# A helical minibinder against an HNH endonuclease

A tryptophan on one of the target's helices was the most distinctive residue of this site on an HNH endonuclease. An arginine and an aspartate lay along the same helix, and a leucine and several more charged residues from other parts of the chain extended the surface.

Target sequence: MTAGREDETGGPISGGPIDFDRLAVIRERFATDDRFTEVNDQPSFAPERLVCQYDRRLYPDRVQSARLEIVWFESGDFSLHYHETHETGAFNHRWDRHPSGHNTRDHIHPGPEAPTPGDDTTHPTDWRDVLSMALSEIDDRQRGFWIR

Starting binder sequence: GIKEILAEILAIVEKKSKESKFKTQIMIKAYEIVAAAEALDKEAFDKAAAELEKLAADYAKKHPEFAKDFEELKKLIEELKKEFEELLKSN

Modelled complex:
């Protein structure tokens, strides 16, 4: 039985106060990570998310750019959005923790289209492990462009 | 071949490295080696391979527990160079 309404597709998930302290800690951690060339708050005057631009040397020329966007709420909910721009399209993948009409609280919207509904899963409890998981999966995708 | 050897190098670094910076630097050099090999560019290949070895050597100096892994990486880099020389001869 498919019950419930779709209410997770787009934009910021689950609302509530942004965890500005958590985002600031992540920003400082990622600012010294060599995989990123820029790590910026968006919008700069009232930061709601962190935007981390990947070093293009990790990608073949056909991938024009790649970024990871991070939103974290005081509730512990989060959304991680990995995006690549290609000459002929895009790749989008999300890792989410928030209430959903179609998925469990922990879920993903798998690349390349990040469809809704996504796939149910269980993310690590610790925010550091969540980020480590996502970064590792992105590393694996990068390696796949070069080594298969 | 070259990609299989690079996969072994990356697997060692992923499994044994404690530093994200080192892993990222090795990945970039490995991908530069792939690009150089595809272009049959010996100068670029030799430069990237030498830089990869230096990164591993510097890391092994800071992390003595990596010493055996570094010796294995050196052997894999030599195999990589031999594979590339064979590629150049057949093209």
């Amino acid at each position: 039985m498919t019950a419930g309404r779709e209410d997770e597709t787009g934009g910021p998930i689950s609302g509530g106060p942004i965890d500005f302290d958590r985002l600031a800690v992540i920003r400082e951690r990622f600012a010294t990570d060599d995989r990123f060339t820029e790590v910026n708050d968006q919008p700069s005057f009232a930061p709601e998310r962190l935007v981390c631009q990947y070093d293009r040397r990790l990608y073949p020329d056909r991938v024009q750019s790649a970024r990871l966007e991070i939103v974290w709420f005081e509730s512990g909910d989060f959304s991680l959005h990995y995006h690549e721009t290609h000459e002929t399209g895009a790749f989008n993948h999300r890792w989410d923790r928030h209430p959903s009409g179609h998925n469990t609280r922990d879920h993903i919207h798998p690349g390349p289209e990040a469809p809704t509904p996504g796939d149910d899963t269980t993310h690590p409890t610790d925010w550091r492990d969540v980020l480590s998981m996502a970064l590792s999966e992105i590393d694996d995708r990068q390696r796949g462009f070069w080594i298969r | 071949g070259i990609k299989e050897i690079l996969a072994e190098i990356l697997a060692i670094v992923e499994k044994k490295s404690k530093e994200s910076k080192f892993k990222t630097q090795i990945m970039i050099k490995a991908y530069e080696i792939v690009a150089a090999a595809e272009a049959l560019d010996k100068e670029a290949f030799d430069k990237a391979a030498a830089e990869l070895e230096k990164l591993a050597a510097d890391y092994a100096k800071k992390h003595p527990e990596f010493a055996k892994d570094f010796e294995e990486l050196k052997k894999l880099i030599e195999e990589l160079k031999k594979e590339f020389e064979e590629l150049l001869k057949s093209n």

All structures and changes in binding described here were predicted by a model, and none was measured in a laboratory.

The 91-residue starting binder met the target with its first two helices. From helix 1, Lys3 formed a hydrogen bond to the backbone of target Trp146, and Leu10 rested against target Arg143 and Ile147. On helix 2, Lys21 and Thr24 lay against the target loop carrying Asp34, Lys23 formed a salt bridge with target Asp139, and Met27 and Ile28 touched target Leu58. Further along, binder Tyr31 and Val34 met the tryptophan.

## Helix 2 across target Leu58 and Trp146

Mutating binder Gln25 to Leu sent computed binding sharply down. The glutamine had only grazed target Asp34, whereas the leucine settled against target Leu58 and the binder took a different pose. A new hydrophobic side chain at this polar edge may have favored a competing, poorer arrangement. The starting design was kept.

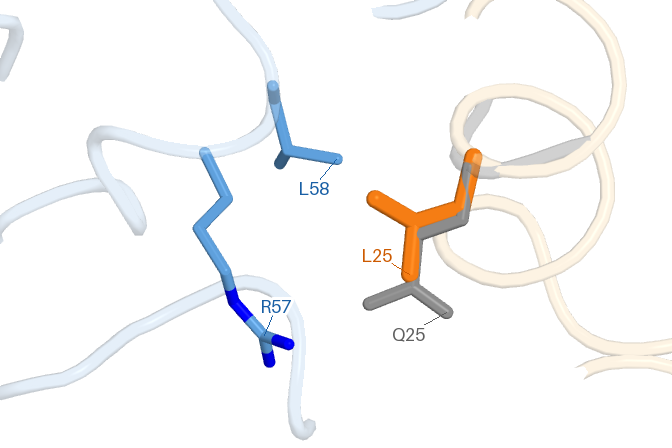
Binder Gln25 to Leu beside target Arg57 and Leu58, with the old binder laid onto the new pose, the old side chain in gray, the new one in orange and target residues in blue. The close-ups each come from a single predicted structure, whose polar contacts are dashed; a bond that most other predictions lack is treated as absent in the text.

With binder Tyr31 changed to Val, computed binding fell far below that of the starting design. The tyrosine had spanned target Leu58, Arg143 and Trp146 and formed a hydrogen bond to the Arg143 backbone. Valine reached only Trp146. Binder Met27 exchanged its contact with target Asp139 for Arg143 and Trp146, and binder Ser20 gained a hydrogen bond to target Asp33. A short, branched side chain seemed to fit this space poorly, even with its neighbors rearranged.

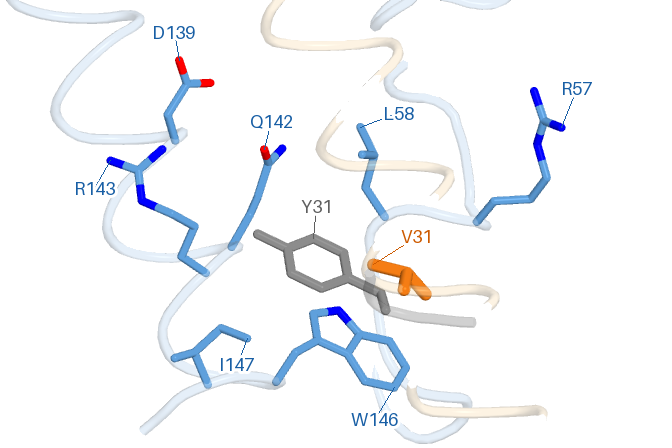
Binder Tyr31 to Val among target residues including Leu58, Arg143 and Trp146.

The variant carrying binder Ala35 to Tyr lowered computed binding greatly. Alanine had sat at the fringe of target Trp146, one helical turn beyond binder Tyr31. With tyrosine there, the binder could not be placed reliably, so no new contacts could be read. There may have been too little room for a ring.

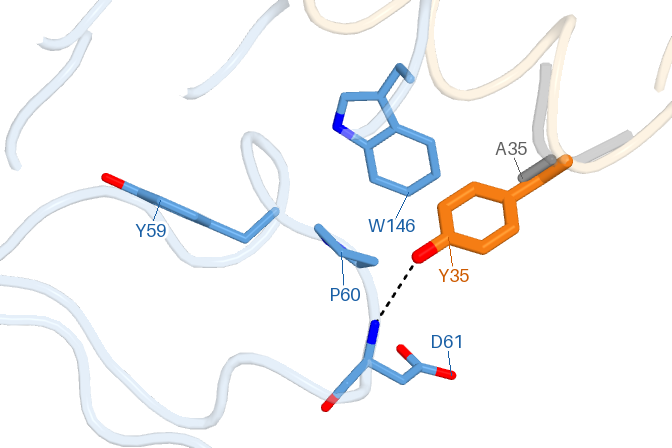
Binder Ala35 to Tyr with target Tyr59, Pro60, Asp61 and Trp146.

Binder Lys3 to Arg and Ile28 to Phe were tried together, and computed binding went down. Arginine preserved the hydrogen bond to the backbone of target Trp146. Phenylalanine kept the isoleucine's contacts with target Arg57 and Leu58 and extended to Asp55, while binder Met27 lost touch with target Asp139. The larger ring might have disturbed nearby packing, but the effects of the two mutations could not be separated.

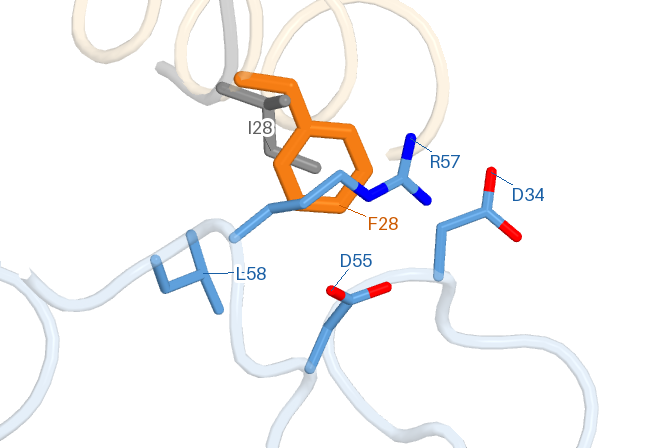
Binder Ile28 to Phe beside target Asp34, Asp55, Arg57 and Leu58.

Pairing binder Ile28 to Glu with Tyr31 to Ile drove computed binding steeply down. Both original residues had rested on target Leu58, and the variant had no dependable pose. Glutamate could in principle pair with target Arg57, but it probably also brought charge onto a hydrophobic patch. Either mutation could have been responsible, and the starting design remained the best design so far.

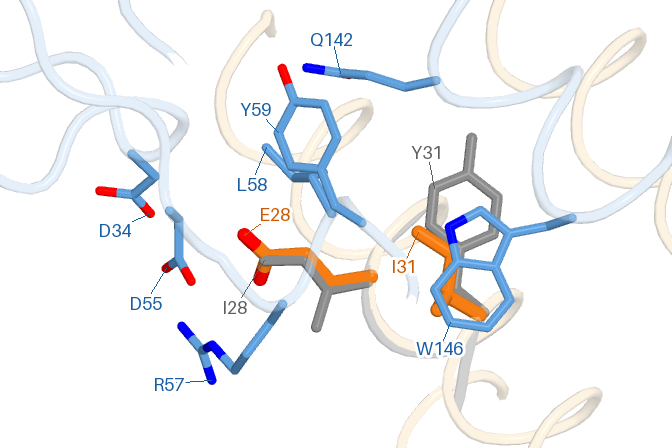
Binder Ile28 to Glu and Tyr31 to Ile, laid onto the earlier design's pose, near target Arg57, Leu58 and Trp146.

## The two ends of helix 2

When binder Ala37 was mutated to Ser, computed binding went up. Neither side chain made a lasting contact with the target from this position late in helix 2, so the contacts did not explain the gain from adding a hydroxyl group. This variant became the best design so far, and Ser37 was carried forward.

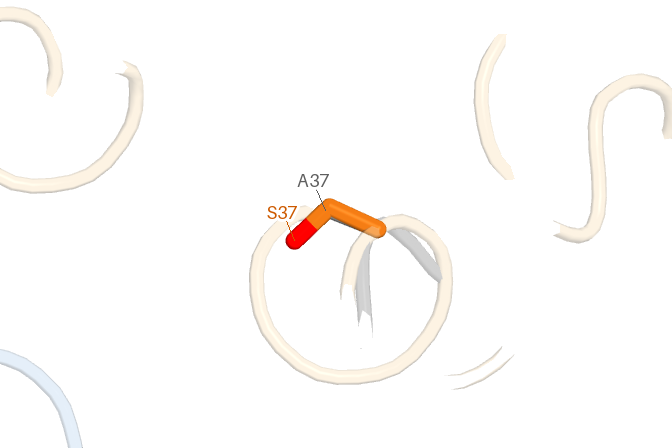
Binder Ala37 to Ser, with no target residue near enough to be drawn.

On that background, binder Tyr31 to Ile together with Leu40 to Gly reduced computed binding. Isoleucine still touched target Leu58 and Trp146 but did not reach Arg143. Binder position 40, in the loop after helix 2, had no steady contact before or after. Elsewhere, binder Met27 picked up target Arg143 and binder Ser20 bonded to target Asp33, but the binder lost the Lys23 salt bridge, the Ile28 contact with target Leu58 and the Val34 contact with target Trp146. Packing thus changed along much of the helix, through either mutation or both, and neither was kept.

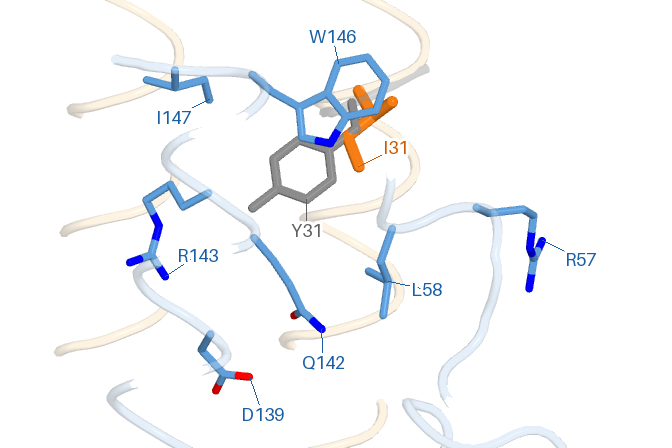
Binder Tyr31 to Ile with target residues including Leu58, Arg143 and Trp146.

Changing binder Lys23 to Gly brought computed binding down by a wide margin. The salt bridge to target Asp139 disappeared with the side chain, and binder Met27 came away from target Leu58. A new salt bridge between binder Glu14 and target Arg143 did not make up the difference. The result suggested that Asp139 needed a positive partner, although glycine could also have loosened the start of the helix.

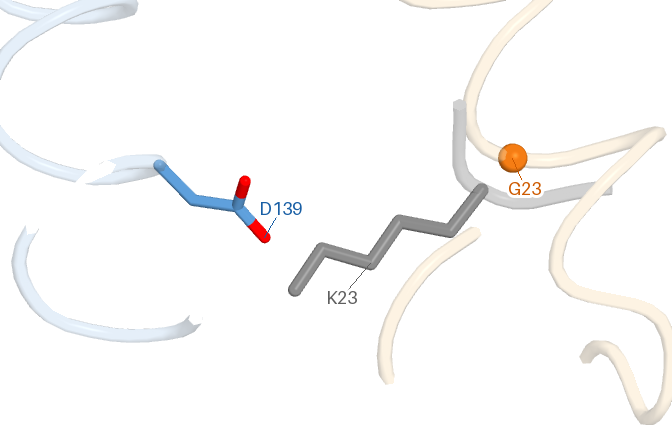
Binder Lys23 to Gly opposite target Asp139.

## The target surface from Asp139 to Ile147

The combination of binder Met27 to Arg and Tyr31 to Leu produced a large drop in computed binding. Methionine had lain against target Leu58 and Asp139, and tyrosine against Leu58, Arg143 and Trp146. With adjacent turns in the middle of the binding face both altered, the model found no trustworthy placement. This variant alone could not show which mutation was at fault.

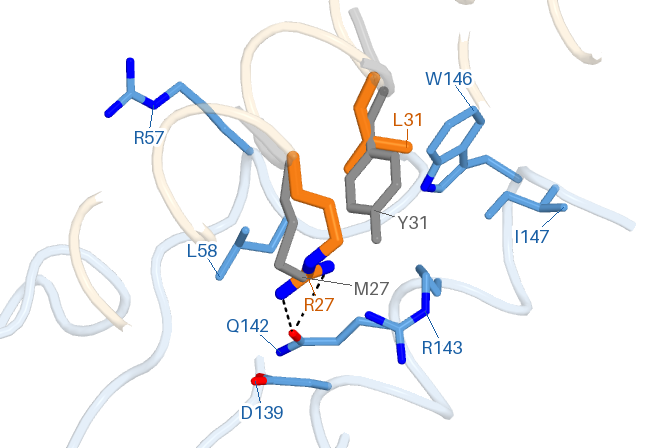
Binder Met27 to Arg and Tyr31 to Leu near target Leu58, Asp139, Arg143 and Trp146.

On helix 1, binder Ala7 to Ile came with Leu10 to Trp, and computed binding dropped steeply. In the best design so far, Ala7 had just brushed target Ile147 and Leu10 had leaned on target Arg143. The variant's pose was too uncertain to interpret. Both mutations added bulk, which may have crowded the target or the binder's own helix 2.

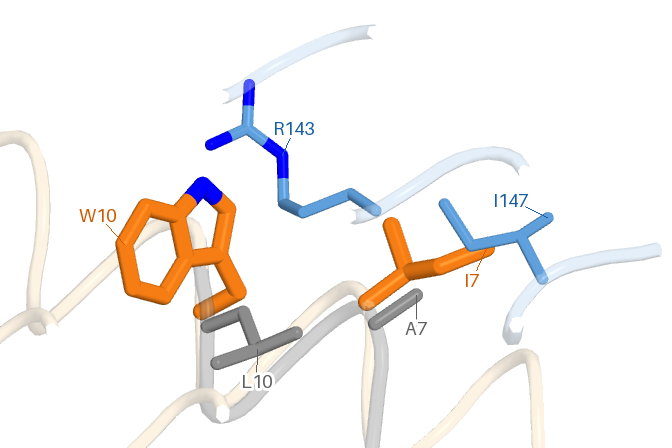
Binder Ala7 to Ile and Leu10 to Trp beside target Arg143 and Ile147.

Computed binding went down when binder Lys3 was mutated to Phe. The ring lay against target Ile147, but it could not replace the lysine's hydrogen bond to the backbone of target Trp146. That polar contact was apparently worth more than the added hydrophobic one, and Lys3 stayed.

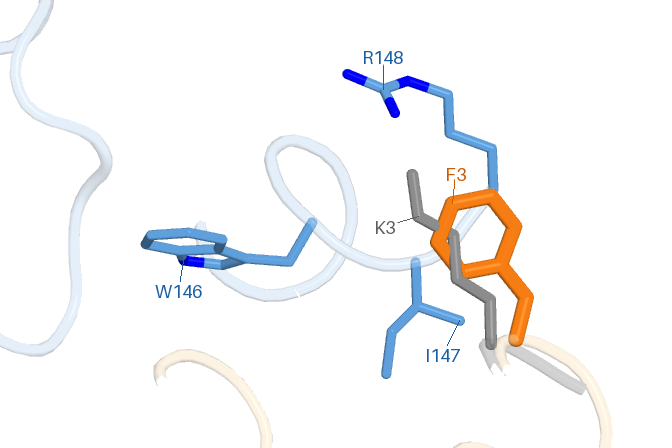
Binder Lys3 to Phe with target Trp146, Ile147 and Arg148.

Binder Tyr31 to Gly left computed binding about level. Glycine gave up the tyrosine's packing and kept only a faint contact with target Trp146, and the salt bridge from binder Lys23 to target Asp139 was lost. Helix 1 engaged more, however: binder Lys3 and Ala7 met target Ile147, and binder Glu14 paired with target Arg143. Removing the side chain may have allowed a compensating fit that valine and isoleucine did not. The ring was therefore dispensable in this setting, but with no gain from the mutation, Tyr31 was retained.

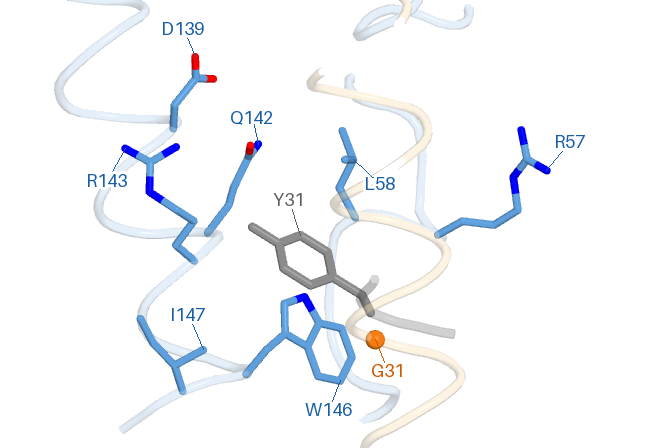
Binder Tyr31 to Gly among target residues including Leu58, Arg143, Trp146 and Ile147.

Mutating binder Ala35 to Phe took computed binding far down. The alanine's glancing contact with target Trp146 gave way to an unresolved pose, as it had with tyrosine. Since the two rings had the same effect with or without a hydroxyl, size was the likely problem.

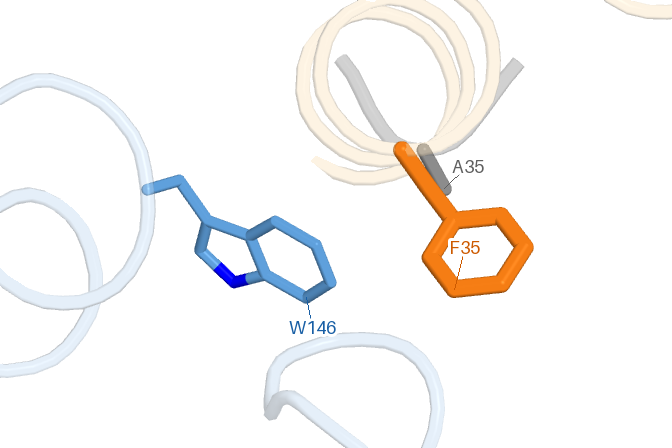
Binder Ala35 to Phe next to target Trp146.

Binder Met27 to Arg, this time alone, raised computed binding. Arginine gave up the methionine's contact with target Leu58 but stayed against Asp139, forming a salt bridge with it and a hydrogen bond to target Gln142. Binder Lys23 no longer paired with Asp139, and binder Leu10 left target Arg143. Like charges also came close, with binder Arg27 near target Arg35 and binder Lys29 near target Arg57. A long side chain that could both pack against the aspartate and balance its charge appeared to outweigh these costs.

Arg27 joined Ser37 in the best design so far. The result also indicated that the earlier loss with Arg27 and Leu31 had come from the leucine, alone or in combination with the arginine.

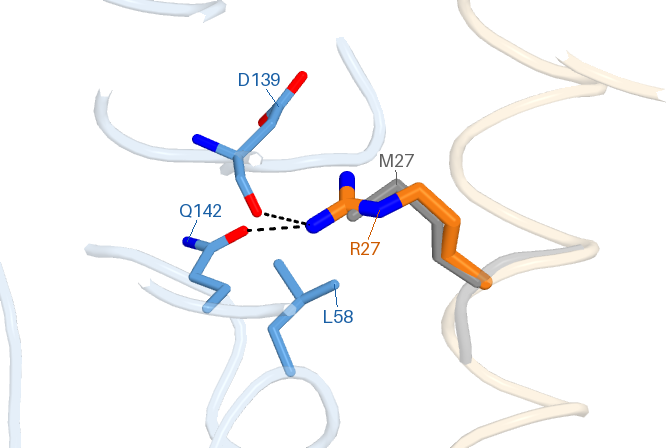
Binder Met27 to Arg with target Leu58, Asp139 and Gln142.

## Helix 1 and the surroundings of target Arg143

Reversing a charge with binder Lys15 to Glu made no appreciable difference to computed binding. Neither residue at this helix 1 position held a steady contact with the target, which was consistent with the lack of effect. Lys15 was left in place.

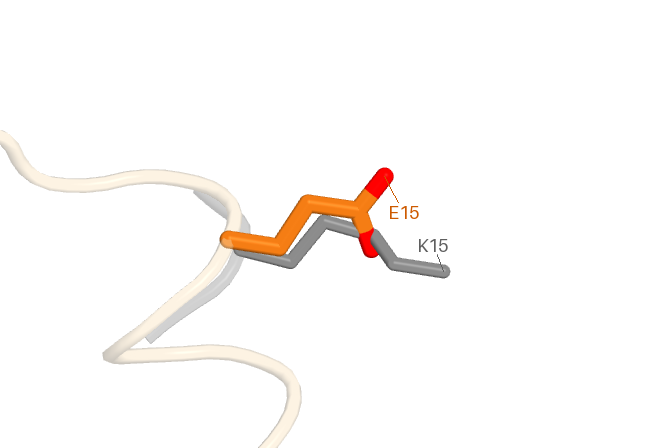
Binder Lys15 to Glu, with no target residue within drawing distance.

Binder Tyr31 to Ile, as a single mutation in the design carrying Arg27, pushed computed binding sharply down. Tyrosine had still bridged target Leu58, Arg143 and Trp146, whereas the isoleucine variant had no reliable pose. Like valine, isoleucine branches close to the backbone, and it may have occupied the space without matching the ring's reach. The loss was larger than when it had accompanied Leu40 to Gly, so the rest of the binder probably influenced its cost.

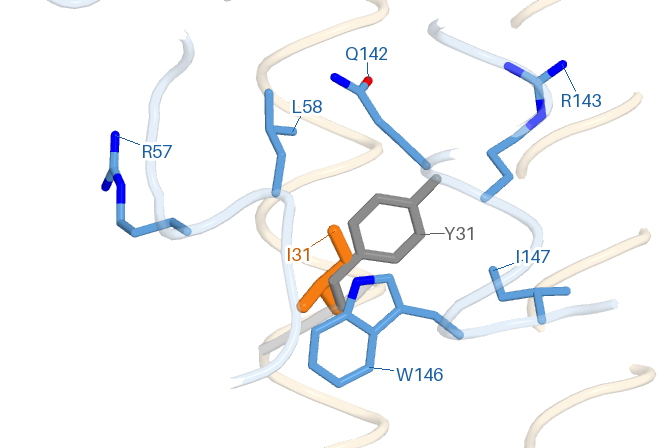
Binder Tyr31 to Ile near target residues including Leu58, Gln142, Arg143 and Trp146.

With binder Ala11 to Asp and Glu32 to Gln made together, computed binding rose. Alanine had made no steady contact from helix 1, but aspartate formed a salt bridge with target Arg143, and binder Leu10 returned to that same arginine. On helix 2, glutamine only skimmed target Arg57, as glutamate had, and binder Arg27 lost its hydrogen bond to target Gln142. The new charge pair was a plausible contributor, though no variant separated the two mutations. Both were carried forward.

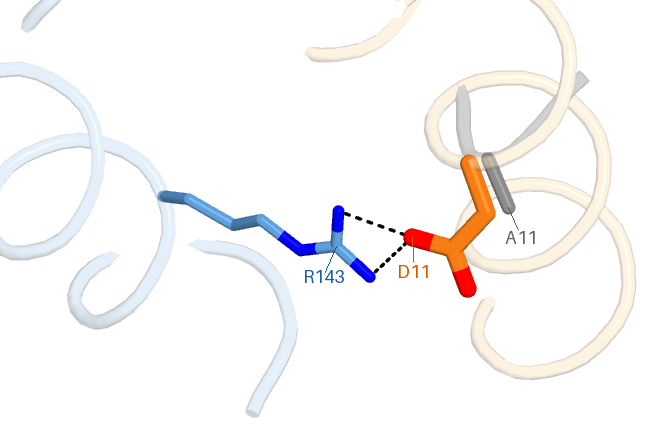
Binder Ala11 to Asp opposite target Arg143.

## The interface as a whole

The best design overall combined Ala11 to Asp, Met27 to Arg, Glu32 to Gln and Ala37 to Ser. Its computed binding was far above that of the starting design, and its interface was predicted with confidence.

Final binder sequence: GIKEILAEILDIVEKKSKESKFKTQIRIKAYQIVAASEALDKEAFDKAAAELEKLAADYAKKHPEFAKDFEELKKLIEELKKEFEELLKSN

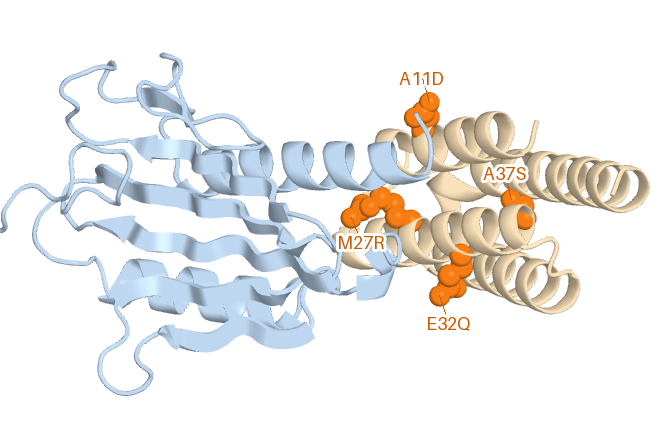
The whole final complex, with the target in pale blue, the binder in pale orange and the side chains that differ from the start as orange spheres.

The predictions favored a hydrophobic center flanked by partners for the target's charges. At the center, binder Ile28 lay on target Arg57 and Leu58, binder Tyr31 spanned target Leu58, Arg143 and Trp146, and binder Val34 added to the packing on the tryptophan. Target Asp139 was best served by a long positive side chain, with arginine at binder position 27 preferred over methionine. Target Arg143 was met by a leucine at binder position 10 and an acid at position 11, although that acid was only tested alongside Gln32.

At the edges, the predictions favored polar contacts. At one end this meant a hydrogen bond donor at binder position 3 for the backbone of target Trp146. At the other, binder Ser20 and Gln25 formed hydrogen bonds to target Arg35 and Asp34, respectively, while binder Lys21 and Thr24 rested on the same loop. Serine was preferred to alanine at binder position 37 for reasons the contacts did not reveal.

The binder changes that the predictions argued against were aromatic rings at positions 3 and 35, leucine at 25, glycine at 23, and branched aliphatic side chains at 31, where glycine was tolerated but brought no gain. Added bulk at positions 7 and 10 and phenylalanine or glutamate at 28 also accompanied lower computed binding, though that evidence came only from paired mutations.